# A nanobody against the tail assembly chaperone

Target, the tail assembly chaperone: MKEITKKIEYKGNEYKLVFNLNVMEEIQNKYGTVARWGEITDGGKKNEPNIKALRFGITCMINEGIEIDNDEKGTDIPLLTEKQVGRIISELGIEEVAEQMQSAVVDSTKSSEKNS

Starting nanobody, numbered sequentially along its chain: QVQLVESGGGLVQAGDSLRLSCAASGRTTRLGAMAWFRQAPGKEREFVAAIEQLFSTTYYADSVRGRFTISKDNAKNTVNLRMNSLKSEDTAIYYCAARRLLQLYDIETPESLDYWGQGTQVTVSS

Co-folded model of the target and the binder:
Amino acid sequence: MKEITKKIEYKGNEYKLVFNLNVMEEIQNKYGTVARWGEITDGGKKNEPNIKALRFGITCMINEGIEIDNDEKGTDIPLLTEKQVGRIISELGIEEVAEQMQSAVVDSTKSSEKNS
Amino acid sequence: QVQLVESGGGLVQAGDSLRLSCAASGRTTRLGAMAWFRQAPGKEREFVAAIEQLFSTTYYADSVRGRFTISKDNAKNTVNLRMNSLKSEDTAIYYCAARRLLQLYDIETPESLDYWGQGTQVTVSS
């Protein structure tokens, strides 16, 4: 499994952005496919970006990171709500957080894209 | 700041194949999509194909669907356009273009693209 290196920092807290099978399943349950979620989030060919879809994906990715850390360390750090994540995005800037989210997703899937 | 450089253009015969490449450098992590446009003499620039960064969703103009394939290589920060079954009407300058993440306007509209390469000539003789 590839090492997760993308993070966002907010008020002294560090949130890992994890894109794995668990996150993919959560996104699929809500948007049908991860590809559809990606299109809705960025607006694809002709659509406006969907901030709600962006926030949902980031929330899933942060919470998976928290759950992994809790399992590894035996801690019980609470998950974030979408509202809390919305505040983080607003404070840090939507483009900055979206860049980190995109990088985490691309890094998690890039092992299949070795050719030109 | 992102720079785009095209390569792979040239003179080919109708029915031939050709592969164009676009190398991106700079802060490419800010890019949400990359695209190819083309401009024939006396015509407006027209959309050819695009690929979304997140999950590599692809889009094609009707005139090239089934003949052209857009793909990307994230490790090399390149986007490629494989053009099969070339026709004389494919003769044009081909431009690589890119859109920033969450900068949503119609990817098919040249004015909505944030970055452009200098272009590479493709000439298809009959």

None of these binders was made or tested, and all structures and binding effects are predictions.

## CDR2 and the target's helices

The first step, F55Y, was predicted to hurt binding badly. In the starting design, the initial reference, F55 of CDR2 nestled among target F19, V34, A35, W37, G38 and V105. The tyrosine variant could not be placed reliably, so it is only an inference that this largely nonpolar pocket had no room or partner for the added hydroxyl.

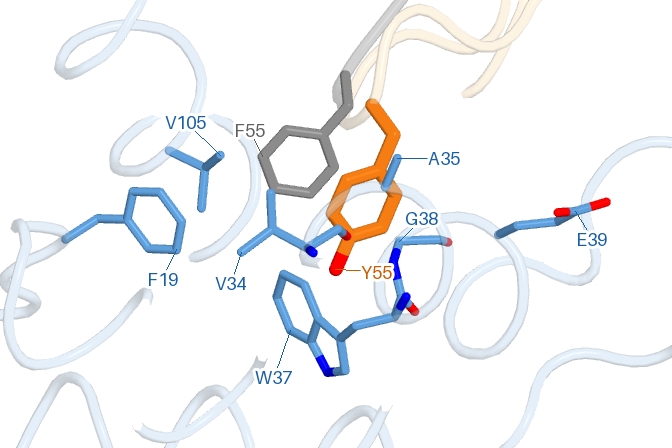
F55Y overlaid on the reference pose, with the old side chain gray, the new one orange and target residues, including F19, W37 and V105, blue. These views use one predicted model apiece and draw its polar contacts as dashes; the discussion ignores those that don't recur across predictions.

## CDR3 and its charged neighbors

With R99K, predicted binding went down sharply. Binder R99 had formed a salt bridge with target D42, and the lysine variant gave no dependable model of the complex. Since lysine keeps the charge, arginine's reach and broader hydrogen-bonding group probably mattered.

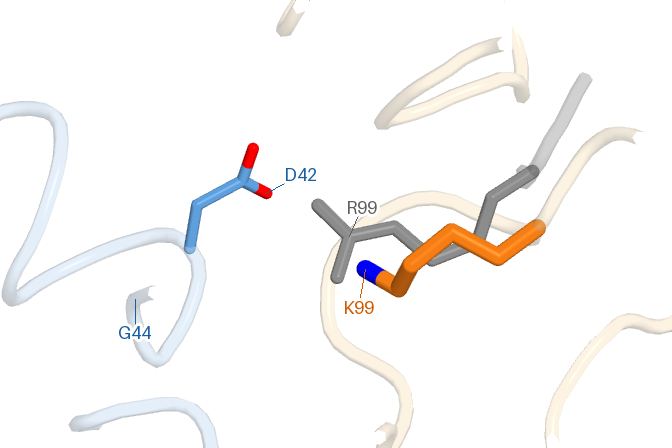
R99K beside target D42 and G44.

Given Q103K, the variant was expected to fall far short of the reference in binding. Binder Q103 had hydrogen-bonded to target E95. Lysine might seem a natural partner for a glutamate, but no trustworthy pose emerged, and the contacts did not explain the loss.

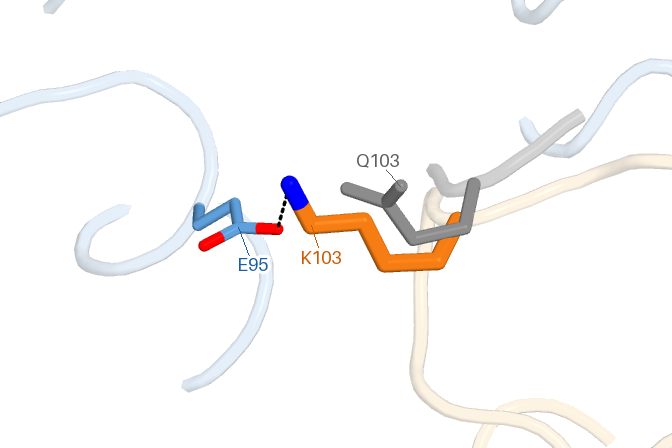
Q103K with target E95.

The substitution L104G improved predicted affinity and became the reference. The leucine had rested against target E48, whereas glycine only grazed target D42, N47 and P49. Binder Y105 took over the contact with E48, and binder D106 left target K46. Removing a side chain and freeing the backbone may have let CDR3 settle more comfortably against this target loop.

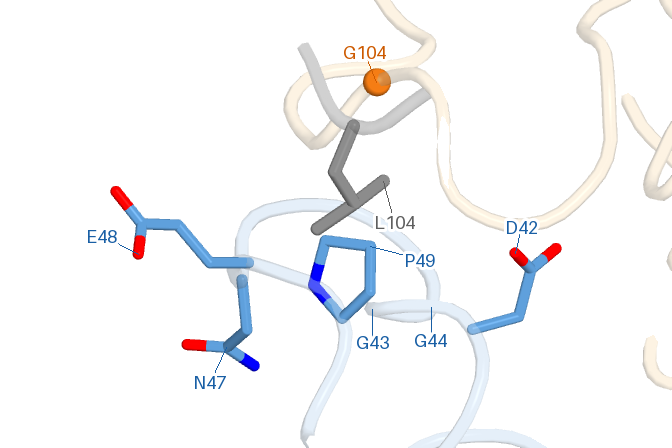
L104G near target D42, N47, E48 and P49.

Q103R likely favored complex formation, by the prediction, and joined L104G in the reference. The hydrogen bond to target E95 disappeared, and arginine merely brushed target D42 and P49. Binder D106 returned to target K46, while binder Y105 left target E48. These exchanges did not explain the gain. Nor would charge alone, since lysine had fared badly here, although that was before L104G.

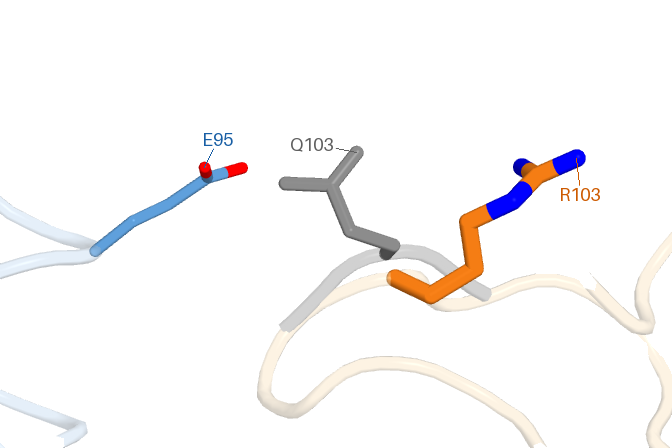
Q103R shown with target E95.

## Around the target's D42–K45 stretch

In the model, E108W seemed to hurt binding severely. Binder E108 in CDR3 had lain against target K45 and formed a salt bridge with it. With tryptophan, the binder's position became uncertain, plausibly because a bulky neutral ring could not replace that charge pair.

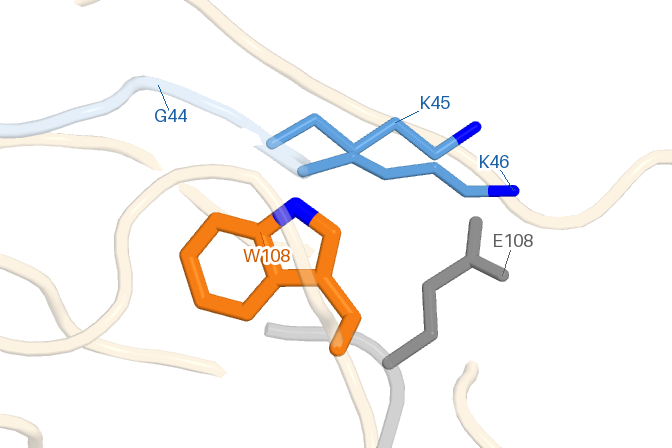
E108W overlaid on the reference pose, beside target G44, K45 and K46.

With E52R, predicted binding went up, and the substitution was carried into the reference. The glutamate in CDR2 had sat against target E39, an acid beside an acid. Arginine kept that contact while adding a salt bridge to target D42 and a hydrogen bond to the backbone of target G43, so the charge reversal probably suited this acidic patch.

Nearby, binder Y59 gained a hydrogen bond to target E39, and binder L54 reached target M101. Target G44 lost contacts with binder Y59 and R99 but formed a backbone hydrogen bond with binder I107.

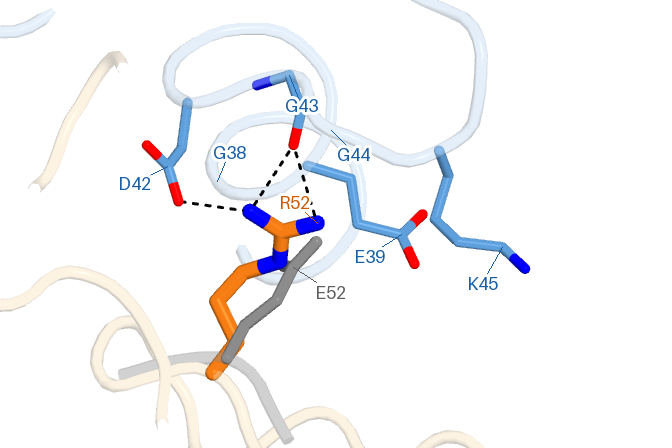
E52R among target E39, D42, G43 and G44.

## CDR1 and the helix carrying target E99

R30N likely left modelled complex formation about unaffected, and the reference stood. Binder R30 had begun with salt bridges to target E95, E96 and E99, but by now it only skimmed E99. Asparagine rested against that residue, and binder Q53 met target V106. Apparently the arginine had little left to lose.

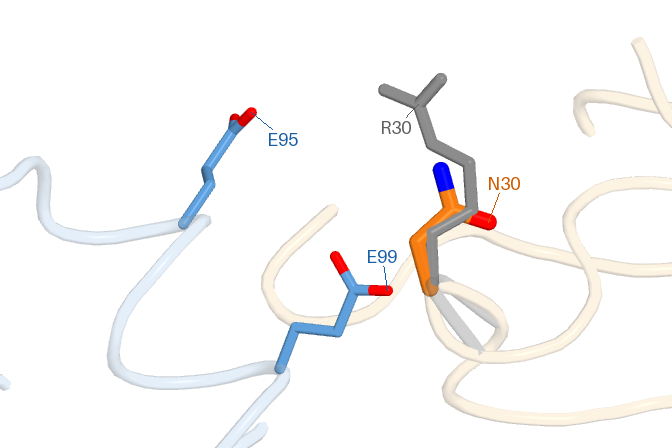
R30N with target E95 and E99.

## The pocket around binder F55

F55I was predicted to hurt binding. In the reference, the ring touched target F19, V34, A35, W37, G38, V105 and T109, of which isoleucine kept only V34, A35 and W37. Binder L54 picked up target W37 and T41 without making up the difference. Isoleucine is nonpolar too, but seemed too short to span the pocket.

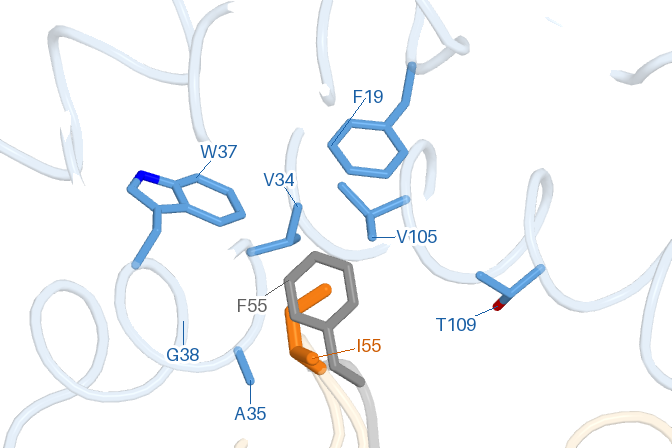
F55I among target F19, V34, W37, V105 and T109.

With F55D, computed binding dropped steeply. Of the ring's partners, aspartate retained only target A35, and binder Y59 also lost its hold on target E39 and K45. A small charged group probably left the pocket unfilled while being costly to draw out of water.

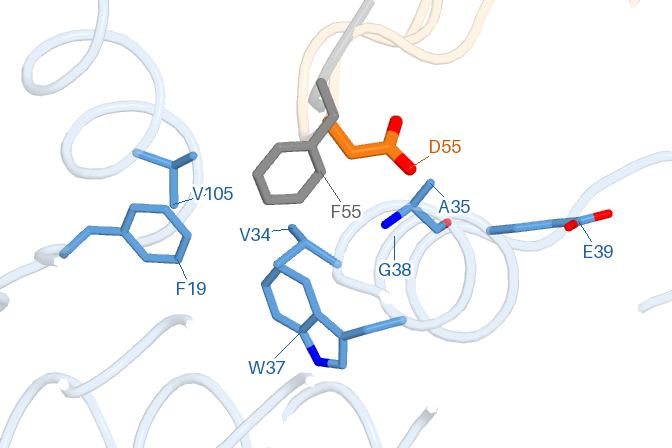
F55D with target F19, A35, W37 and V105.

Given F55W, the variant was expected to bind far less well than the reference. Tryptophan kept much of the pocket and reached target M24, but lost target W37 and G38. Binder I107 also lost its backbone bond to target G44. Taken with tyrosine, isoleucine and aspartate, this suggested a pocket that favored both the shape and the wholly nonpolar ring of phenylalanine.

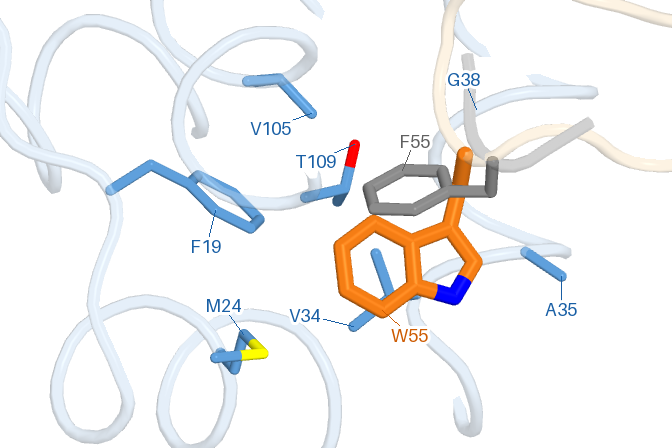
F55W among target F19, M24, V34 and V105.

## CDR1 and CDR3 near target D42

The substitution R100L left predicted affinity about as it was and was not kept. Both arginine and leucine made only glancing contact with target D42, suggesting that this CDR3 side chain contributed little. Binder R30 regained salt bridges to target E95 and E99 without evident net benefit.

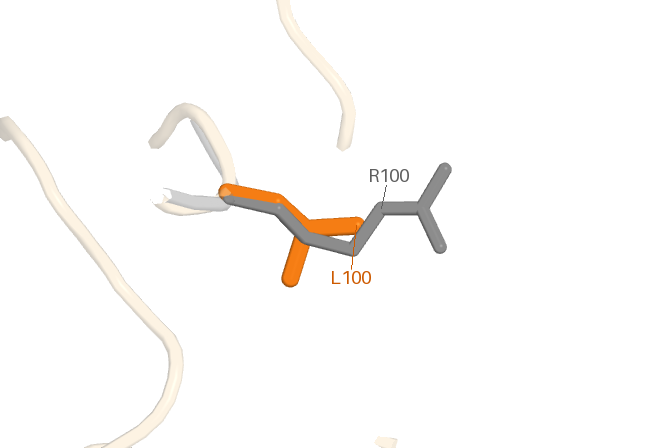
R100L, with no target residue near enough to draw.

G32H likely disfavored complex formation in the model. The CDR1 glycine had scarcely met target D42 and Q102, whereas histidine pressed against D42 and hydrogen-bonded to it. However, binder R52 traded its bond to the backbone of target G43 for one to G38, binder L54 lost target M101, and binder F55 lost target F19. The added bulk may have displaced neighbors that were already well seated.

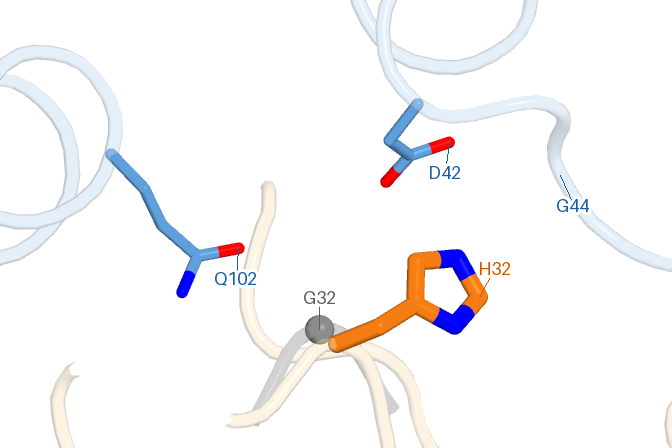
G32H beside target D42, G44 and Q102.

R103F seemed to hurt predicted binding greatly. Where arginine had been almost free of the target, phenylalanine lay against target P49, I94, E95 and A98, with a backbone hydrogen bond to E95. The pose shifted, though, and binder R27 and T29 in CDR1 lost their contacts with target E99. The richer local contacts apparently came at the expense of the overall fit.

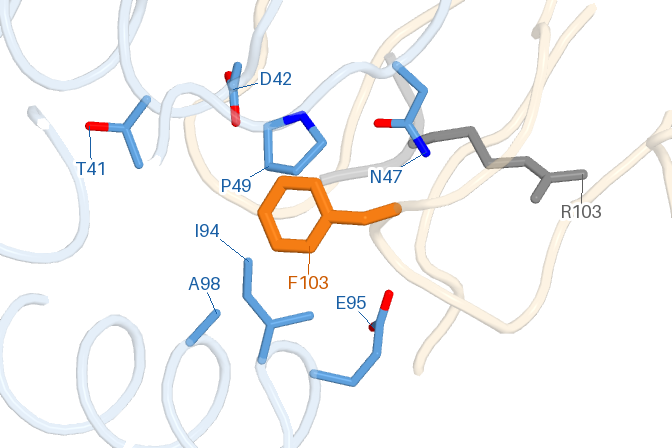
R103F with target P49, I94, E95 and A98.

## The helix around target Q102

With L54M, predicted binding roughly stayed put, as did the reference. Methionine preserved this CDR2 leucine's contacts with target G38, M101, Q102 and V105 and added W37, while binder F55 lost target G38. A nonpolar side chain of similar size seemed to do much the same job.

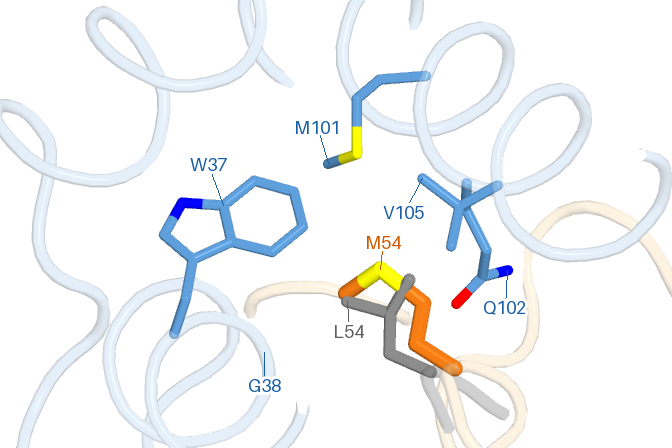
L54M among target W37, G38, M101, Q102 and V105.

Given L31N, binding was expected to fall far below that of the reference. Binder L31 in CDR1 had made a backbone hydrogen bond to target Q102, and the variant could not be positioned with any certainty. Asparagine has the same backbone, so that contact did not explain the result. Leucine may have helped hold the loop in shape.

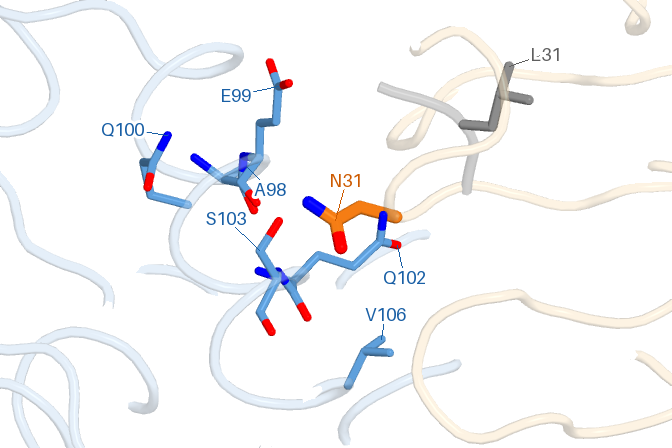
L31N overlaid on the reference pose, near target E99, Q102 and V106.

## The whole interface

The best design combined E52R+Q103R+L104G. Its interface was modelled with confidence, and it was predicted to bind far better than the starting nanobody.

Final sequence: QVQLVESGGGLVQAGDSLRLSCAASGRTTRLGAMAWFRQAPGKEREFVAAIRQLFSTTYYADSVRGRFTISKDNAKNTVNLRMNSLKSEDTAIYYCAARRLLRGYDIETPESLDYWGQGTQVTVSS

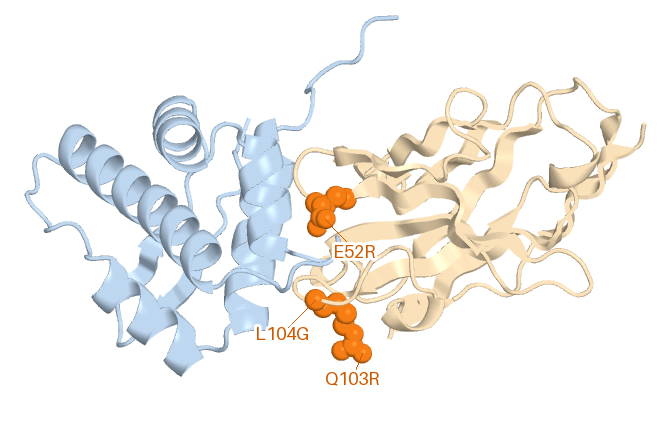
The final complex, with the target pale blue, the binder pale orange and the side chains changed by E52R+Q103R+L104G as orange spheres.

The predictions favored a nonpolar anchor in CDR2. That meant phenylalanine at binder position 55, in the pocket lined by target F19, W37 and V105, with leucine or methionine beside it at 54. In CDR3, binder L101 and L102 added nonpolar contact around target A98, though neither was varied.

They also favored matched charges, with arginines at binder positions 52 and 99 engaging target D42, and glutamate at 108 facing target K45. In CDR1, binder R27 and T29, also unvaried, held target E99, and leucine was preferred at 31. Glycine at binder position 104, followed by arginine at 103, helped despite little direct contact, while positions 30 and 100 tolerated the substitutions tried.

The predictions argued against replacing binder F55, shortening R99 to lysine, putting tryptophan at 108 or asparagine at 31, or crowding position 32. Lysine and phenylalanine at binder position 103 also fared poorly in the designs where they were tried. Extra contacts at one residue were no guarantee of better predicted binding when established contacts elsewhere gave way.